# A nanobody against a bacterial 2Fe-2S ferredoxin-type protein

Target sequence: MLILKQFNLENIKITFKVDGIETSVVGEKDKTVLDSAIDNDIDAPYSCRGGACATCIGKIKNGKVELEQNYILTDSELEDGLILTCQAYPKSENIYIDIDDV

Starting nanobody (VHH): QLQLVESGGGLVQPGGSLRLSCEASGFISDYYIDYWYRQAPGKQRELVAFITSSGITRYADSVKGRFTISRDNAKNTVYLQMNSLRPEDTAIYYCAKLQILGNVLEFYWGKGTPVTVSS

Predicted structure:
Amino acid sequence: MLILKQFNLENIKITFKVDGIETSVVGEKDKTVLDSAIDNDIDAPYSCRGGACATCIGKIKNGKVELEQNYILTDSELEDGLILTCQAYPKSENIYIDIDDV
Amino acid sequence: QLQLVESGGGLVQPGGSLRLSCEASGFISDYYIDYWYRQAPGKQRELVAFITSSGITRYADSVKGRFTISRDNAKNTVYLQMNSLRPEDTAIYYCAKLQILGNVLEFYWGKGTPVTVSS
Repeated sequence: MLILKQFNLENIKITFKVDGIETSVVGEKDKTVLDSAIDNDIDAPYSCRGGACATCIGKIKNGKVELEQNYILTDSELEDGLILTCQAYPKSENIYIDIDDV
Repeated sequence: QLQLVESGGGLVQPGGSLRLSCEASGFISDYYIDYWYRQAPGKQRELVAFITSSGITRYADSVKGRFTISRDNAKNTVYLQMNSLRPEDTAIYYCAKLQILGNVLEFYWGKGTPVTVSS
């Protein structure tokens, strides 16, 4: 793991798959996955941004995220690998979010 | 840090059987989903089957009735029993695991094990 200068913790790349196209953007540890998408003109779904609805759903297929709220998705949603992108903060250097496979 | 290592791949004739294994080493959370994916040359990686920490299973239509996913918790090992193999099952097979600990989610991949179905 880490050690040295931990520069890798600040070199966050988030890849979004939307409409069959993969687009990588620079993420930030204090910015949600959704906000990184919006700030880079990725057409990611959202409605409330507060985690009270299921419109900001994406599917994680690589990397590590931490949800702001400690809610667990339903068993069915967990089986599909779904996350709430409006609640998710990057915790690894490389993160892959599939928006098409929701 | 969790590591996943697949084994059991190889060359088999059509109609044959193989059992793939995926051994996990490291910390395993209470809530997780184990997956088998596969990727044929020139194609996108596709889900084959999954099994949740509570034991719920699901299969891709193309393998339903021929493949069985299972888990041995004592060995931290997930299996894919593949029966009635066909040439279209030829692919690199990857295990994967989604771990959920509190509010942290992390997705891990194995490095893959090749399966070739050919006469």

The target is a bacterial 2Fe-2S ferredoxin-type domain-containing protein, and its site has two parts. One is a stretch of mostly strand from I60 to L67, where the nanobody's CDR3 makes backbone hydrogen bonds. The other is an acidic helix bearing D75, L78, E79 and D80, which side chains from all three CDRs reach. Residues are numbered sequentially along each chain, without an antibody numbering scheme.

Every structure here, and every gain, loss or unchanged result, is computed rather than measured. Each design makes one replacement in the baseline, the best design so far.

## CDR3 along the target strand

The first design is N103D. Binder N103 pairs its backbone with target L67, hydrogen-bonds to target E66 and rests against both, as well as target N70. The replacement is expected to reduce affinity sharply, so the starting design remains the baseline. No reliable bound arrangement emerges. Aspartate probably suffers because it trades a hydrogen-bond donor for a negative charge beside the acidic E66.

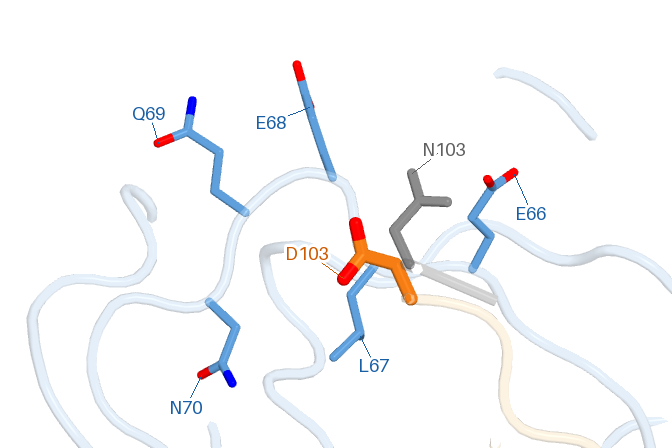
N103D near target E66, L67 and N70, with the old side chain in gray, the new one in orange and target residues in blue. These views use one predicted model apiece and draw its polar contacts as dashes; only those that persist from model to model count as bonds in the text.

L105Q alters a binder leucine that lies against target L67 and shares a backbone hydrogen bond with target V65. This design is predicted to bind much more weakly and is set aside. Its placement on the target is uncertain, but glutamine can make the same backbone bond, which points to its polar side chain as the problem.

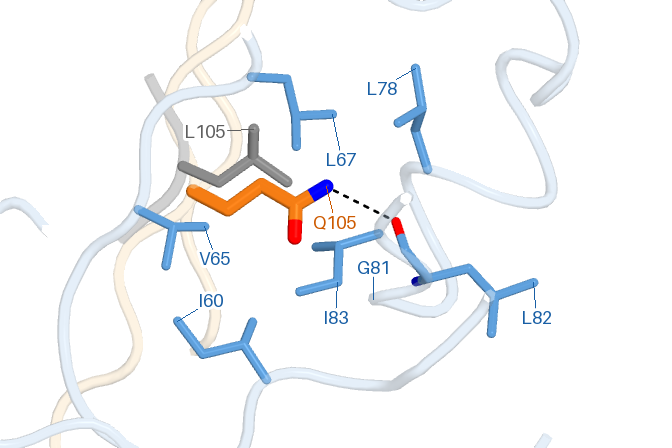
L105Q with target I60, V65, L67, L78 and I83.

L105D puts an acid in place of that same leucine beside target V65 and L67. It is expected to hurt badly, and leucine stays. The complex cannot be modelled with confidence. A carboxylate would likely have to shed water among hydrophobic neighbours that offer nothing in return.

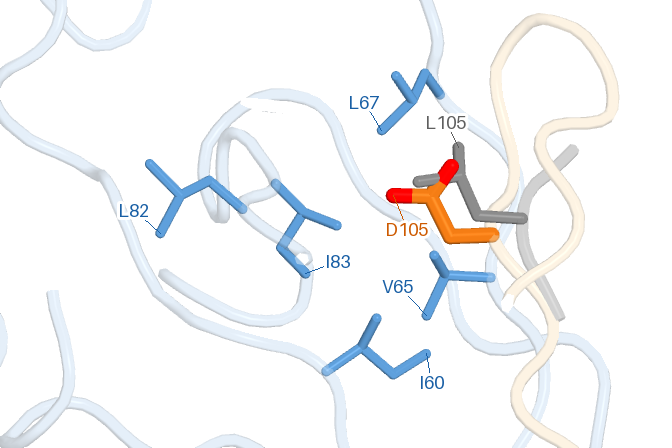
L105D laid onto the earlier design's pose, near target V65, L67 and I83.

## CDR1 and CDR2 facing the helix

Y35L replaces a CDR1 tyrosine that only grazes target L78, E79 and G81. The design is predicted to bind far more weakly and is dropped. It has no dependable pose, and the tyrosine's faint contacts do not explain so large a loss.

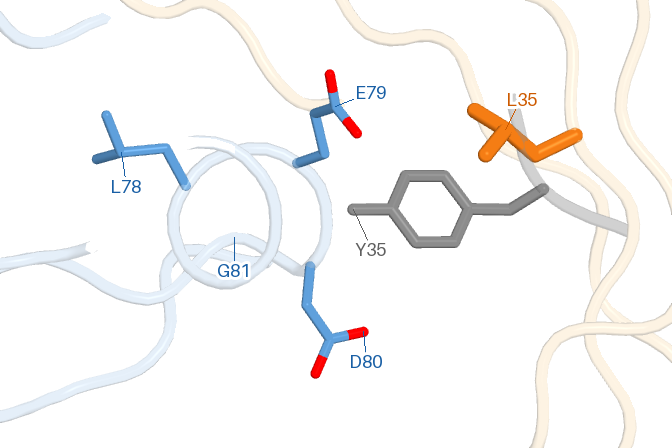
Y35L beside target L78, E79, D80 and G81.

Y35N swaps the same lightly touching ring for a small amide. This is expected to reduce affinity, though less severely, so tyrosine is kept. Again the bound position is unclear. Since neither a hydrophobic nor a polar substitute serves, the ring may support the nanobody's own binding surface.

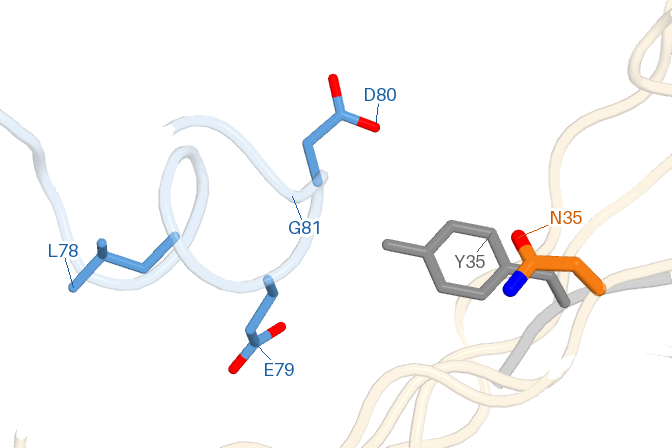
Y35N beside target L78, E79, D80 and G81.

In CDR2, T52E changes a threonine that sits against target E79. The replacement is expected to enhance affinity and joins the baseline. Binder E52 lies close to the like charge of E79, which ordinarily repels, so this contact does not explain the gain. The benefit may be indirect: binder L98 now meets target E79 and binder Y108 meets target G63, while binder N103 loses its packing against target L67.

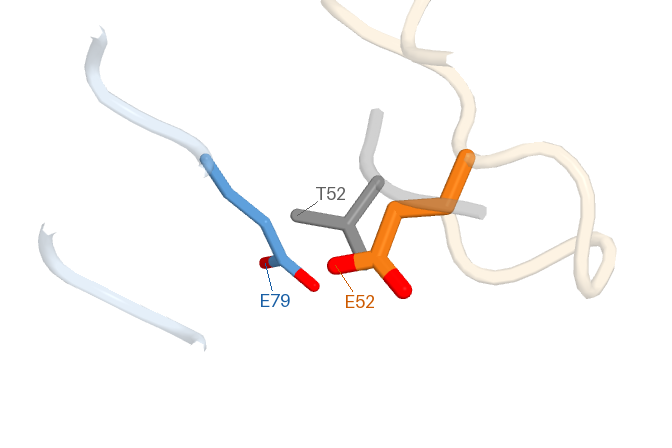
T52E next to target E79.

## The aromatic end of CDR3

F107A removes a binder ring that leans on target I60 and K61, at a position whose backbone bonds to target G63. The design is predicted to bind much more weakly, and phenylalanine stays. No trustworthy complex results. Alanine retains the backbone groups, so the ring's packing probably helps hold them in register.

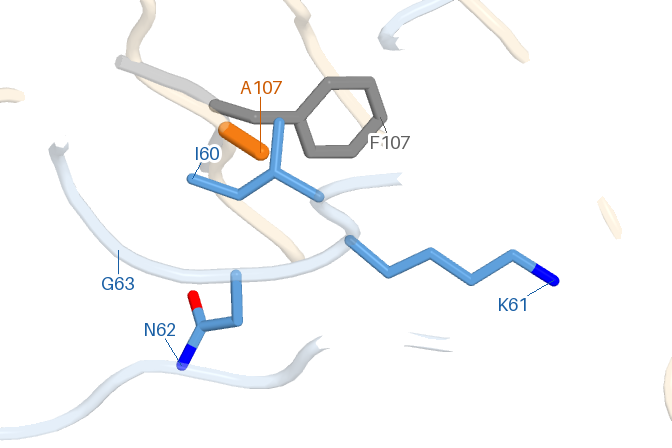
F107A with target I60, K61, N62 and G63.

Next door, Y108R replaces the binder tyrosine resting on target G63. It is expected to help, and the baseline now carries T52E/Y108R. The arginine only brushes target N62, G63, K64 and S92, so no firm contact accounts for the result. Added positive charge may suit a target that is acidic overall.

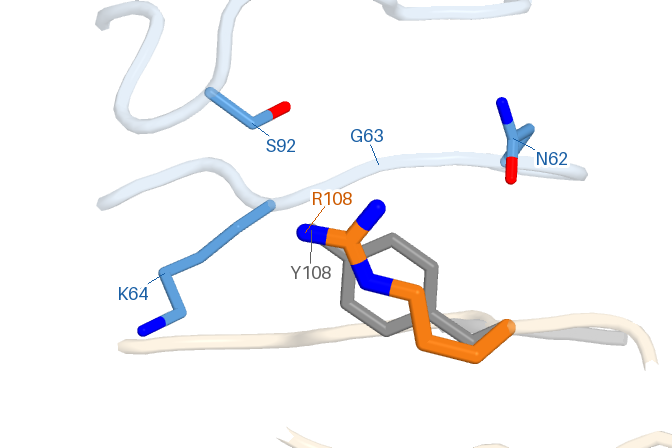
Y108R with target N62, G63, K64 and S92.

## Around target L78 and E79

E52T restores the binder's original threonine, removing the glutamate near target E79 while keeping R108. This is expected to reduce affinity greatly, so E52 remains. The reverted design has no well-defined pose. Glutamate is thus favored over threonine in two backgrounds, although the local chemistry still does not say why.

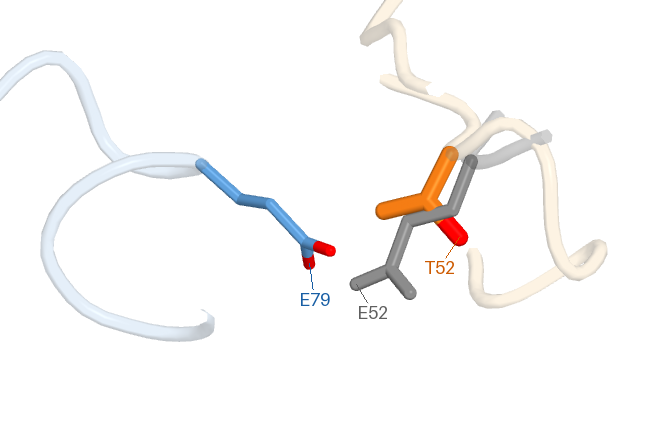
E52T next to target E79.

I100S puts a small polar residue in place of a CDR3 isoleucine that contacts target L78 and E79. Predicted affinity is essentially unchanged, and the baseline keeps isoleucine. Serine makes no lasting contact with the target, which suggests that the packing it gives up contributes little.

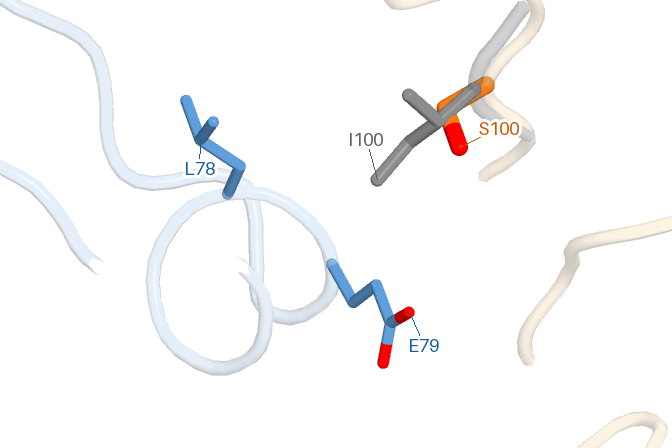
I100S near target L78 and E79.

## Side chains of the CDR3 strand

F107D introduces an acid where the binder's ring now covers target I60, K61 and N62 and its backbone bonds to target G63. The replacement is expected to hurt severely and is not kept. The binder's placement becomes uncertain. Any attraction to target K61 apparently cannot repay the loss of a broad nonpolar surface.

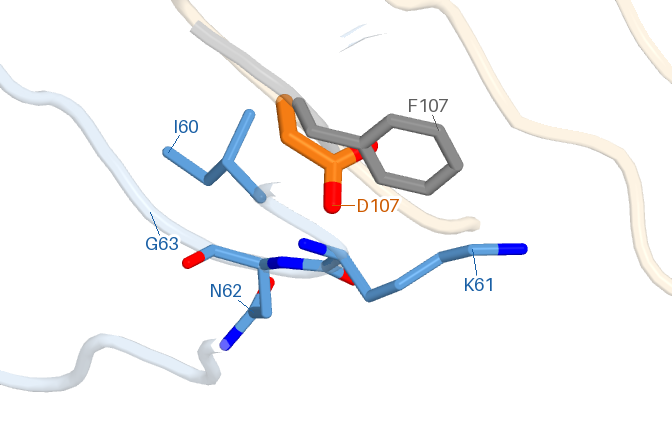
F107D laid onto the earlier design's pose, with target I60, K61, N62 and G63.

V104Y enlarges a binder valine lying against target K64 and E66. The design is predicted to bind more weakly, so valine stays. Tyrosine keeps both contacts, reaches target K91 and adds a hydrogen bond to E66, so the contacts alone do not explain the loss. Perhaps a compact, β-branched residue fits the paired strands with less strain.

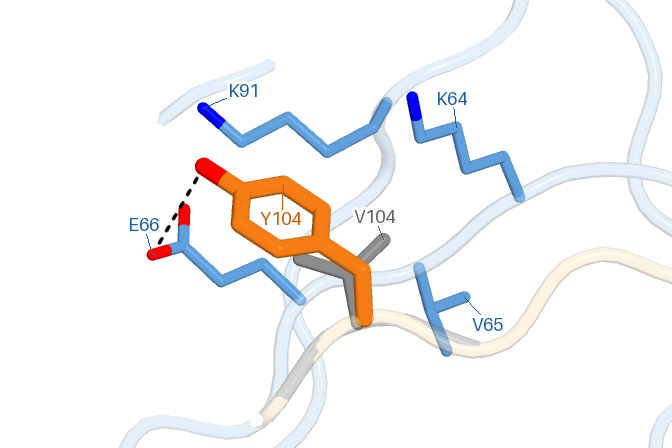
V104Y with target K64, V65, E66 and K91.

F107W sets a larger aromatic group where the binder's phenylalanine meets target I60, K61 and N62. It is expected to reduce affinity steeply, leaving the baseline as it is. With no reliable model of the complex, the reason is tentative, but this spot seems to select for size and shape as well as aromatic character.

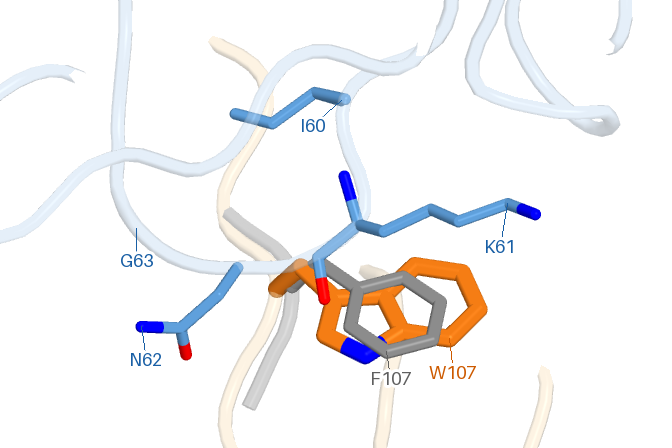
F107W with target I60, K61, N62 and G63.

L105M changes the binder leucine that, in this baseline, touches target L67 and L78 and pairs with the backbone of target V65. The design is predicted to bind about as tightly, and leucine is retained. Methionine preserves those interactions and also reaches target G81 and I83, while binder L98 loses touch with G81. Set beside glutamine and aspartate, this suggests that hydrophobic character is what matters here.

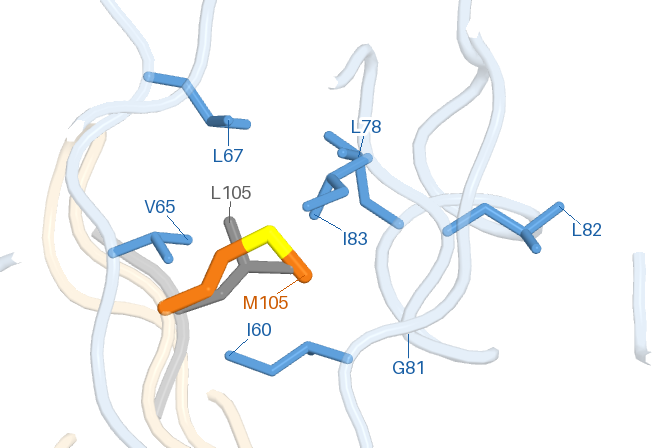
L105M among target V65, L67, L78, G81 and I83.

V104R places a long, positive side chain where the binder's valine meets target K64 and E66. This design is predicted to bind far more weakly and is discarded. It yields no convincing pose. As with tyrosine, extra bulk and lost β-branching may be costly, and target K64 and K91 could also repel the charge.

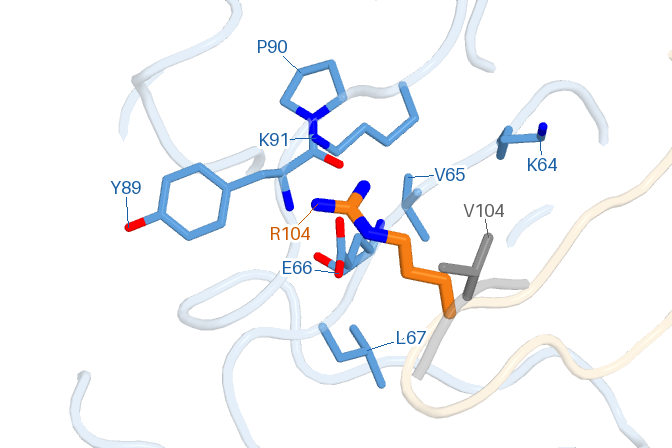
V104R laid onto the earlier design's pose, near target K64, E66 and K91.

F107E exchanges the binder ring on target I60, K61 and N62 for a flexible acid. It is expected to hurt greatly, and the baseline keeps F107. No bound arrangement can be assigned with confidence. Glutamate reaches further than aspartate but presumably shares its inability to supply the ring's flat, nonpolar face.

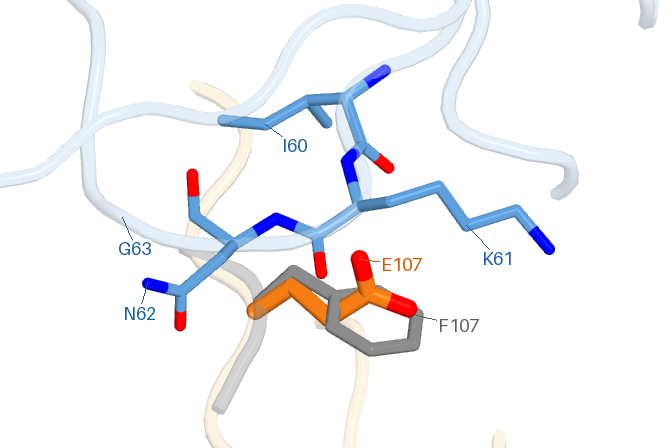
F107E laid onto the earlier design's pose, with target I60, K61, N62 and G63.

## CDR1 at the edge of the helix

Y31R replaces a CDR1 tyrosine that makes only glancing contact with target E79. The design is predicted to bind much more tightly and becomes the baseline. Binder R31 forms salt bridges with target D75 and E79, lies against D75 and hydrogen-bonds to its backbone. Elsewhere, binder L105 gains contact with target I83, and binder L98 loses target G81. The likely reason for the gain is that arginine spans two acids one helical turn apart, which the tyrosine left largely unengaged.

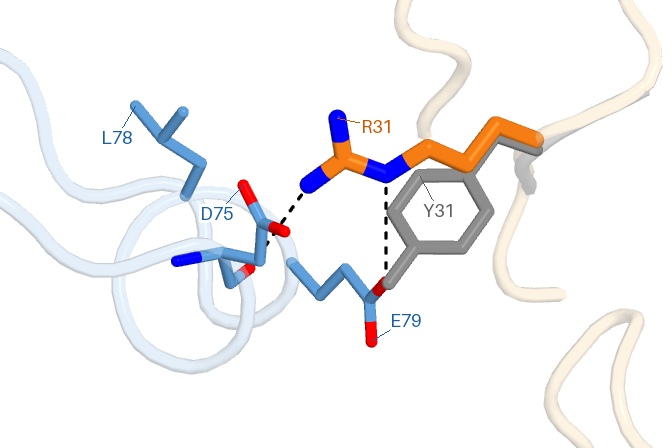
Y31R with target D75, L78 and E79.

## The whole interface

The best design overall is Y31R/T52E/Y108R: QLQLVESGGGLVQPGGSLRLSCEASGFISDRYIDYWYRQAPGKQRELVAFIESSGITRYADSVKGRFTISRDNAKNTVYLQMNSLRPEDTAIYYCAKLQILGNVLEFRWGKGTPVTVSS

It is predicted to bind far more tightly than the starting nanobody, and its interface is modelled with confidence.

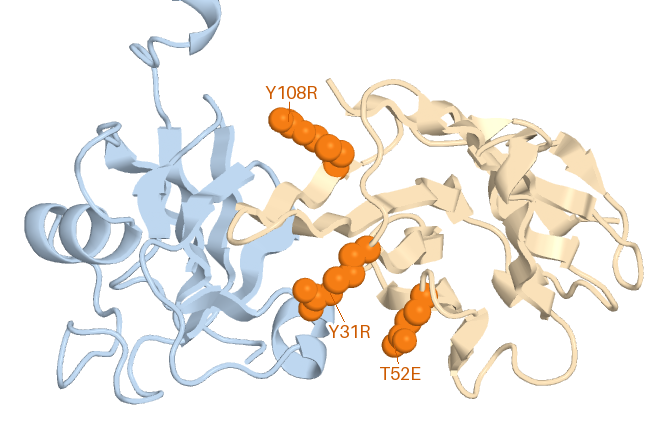
The final complex, with the target in pale blue, the binder in pale orange and the Y31R/T52E/Y108R side chains as orange spheres.

The predictions favor a binder whose CDR3 positions 103, 105 and 107 pair with the backbone of target L67, V65 and G63. Along that stretch they prefer asparagine to aspartate at binder 103, compact valine at 104, hydrophobic leucine or methionine at 105, and phenylalanine at 107.

At the acidic helix, they favor arginine at binder 31, bridging target D75 and E79. They also prefer binder Y35, E52 and R108, for reasons the contacts leave open, while position 100 accepts either isoleucine or serine.

The binder changes to avoid, by these predictions, are acids at 103, 105 or 107, polar residues at 105, bulky residues at 104, a smaller or larger side chain at 107, and loss of the ring at 35.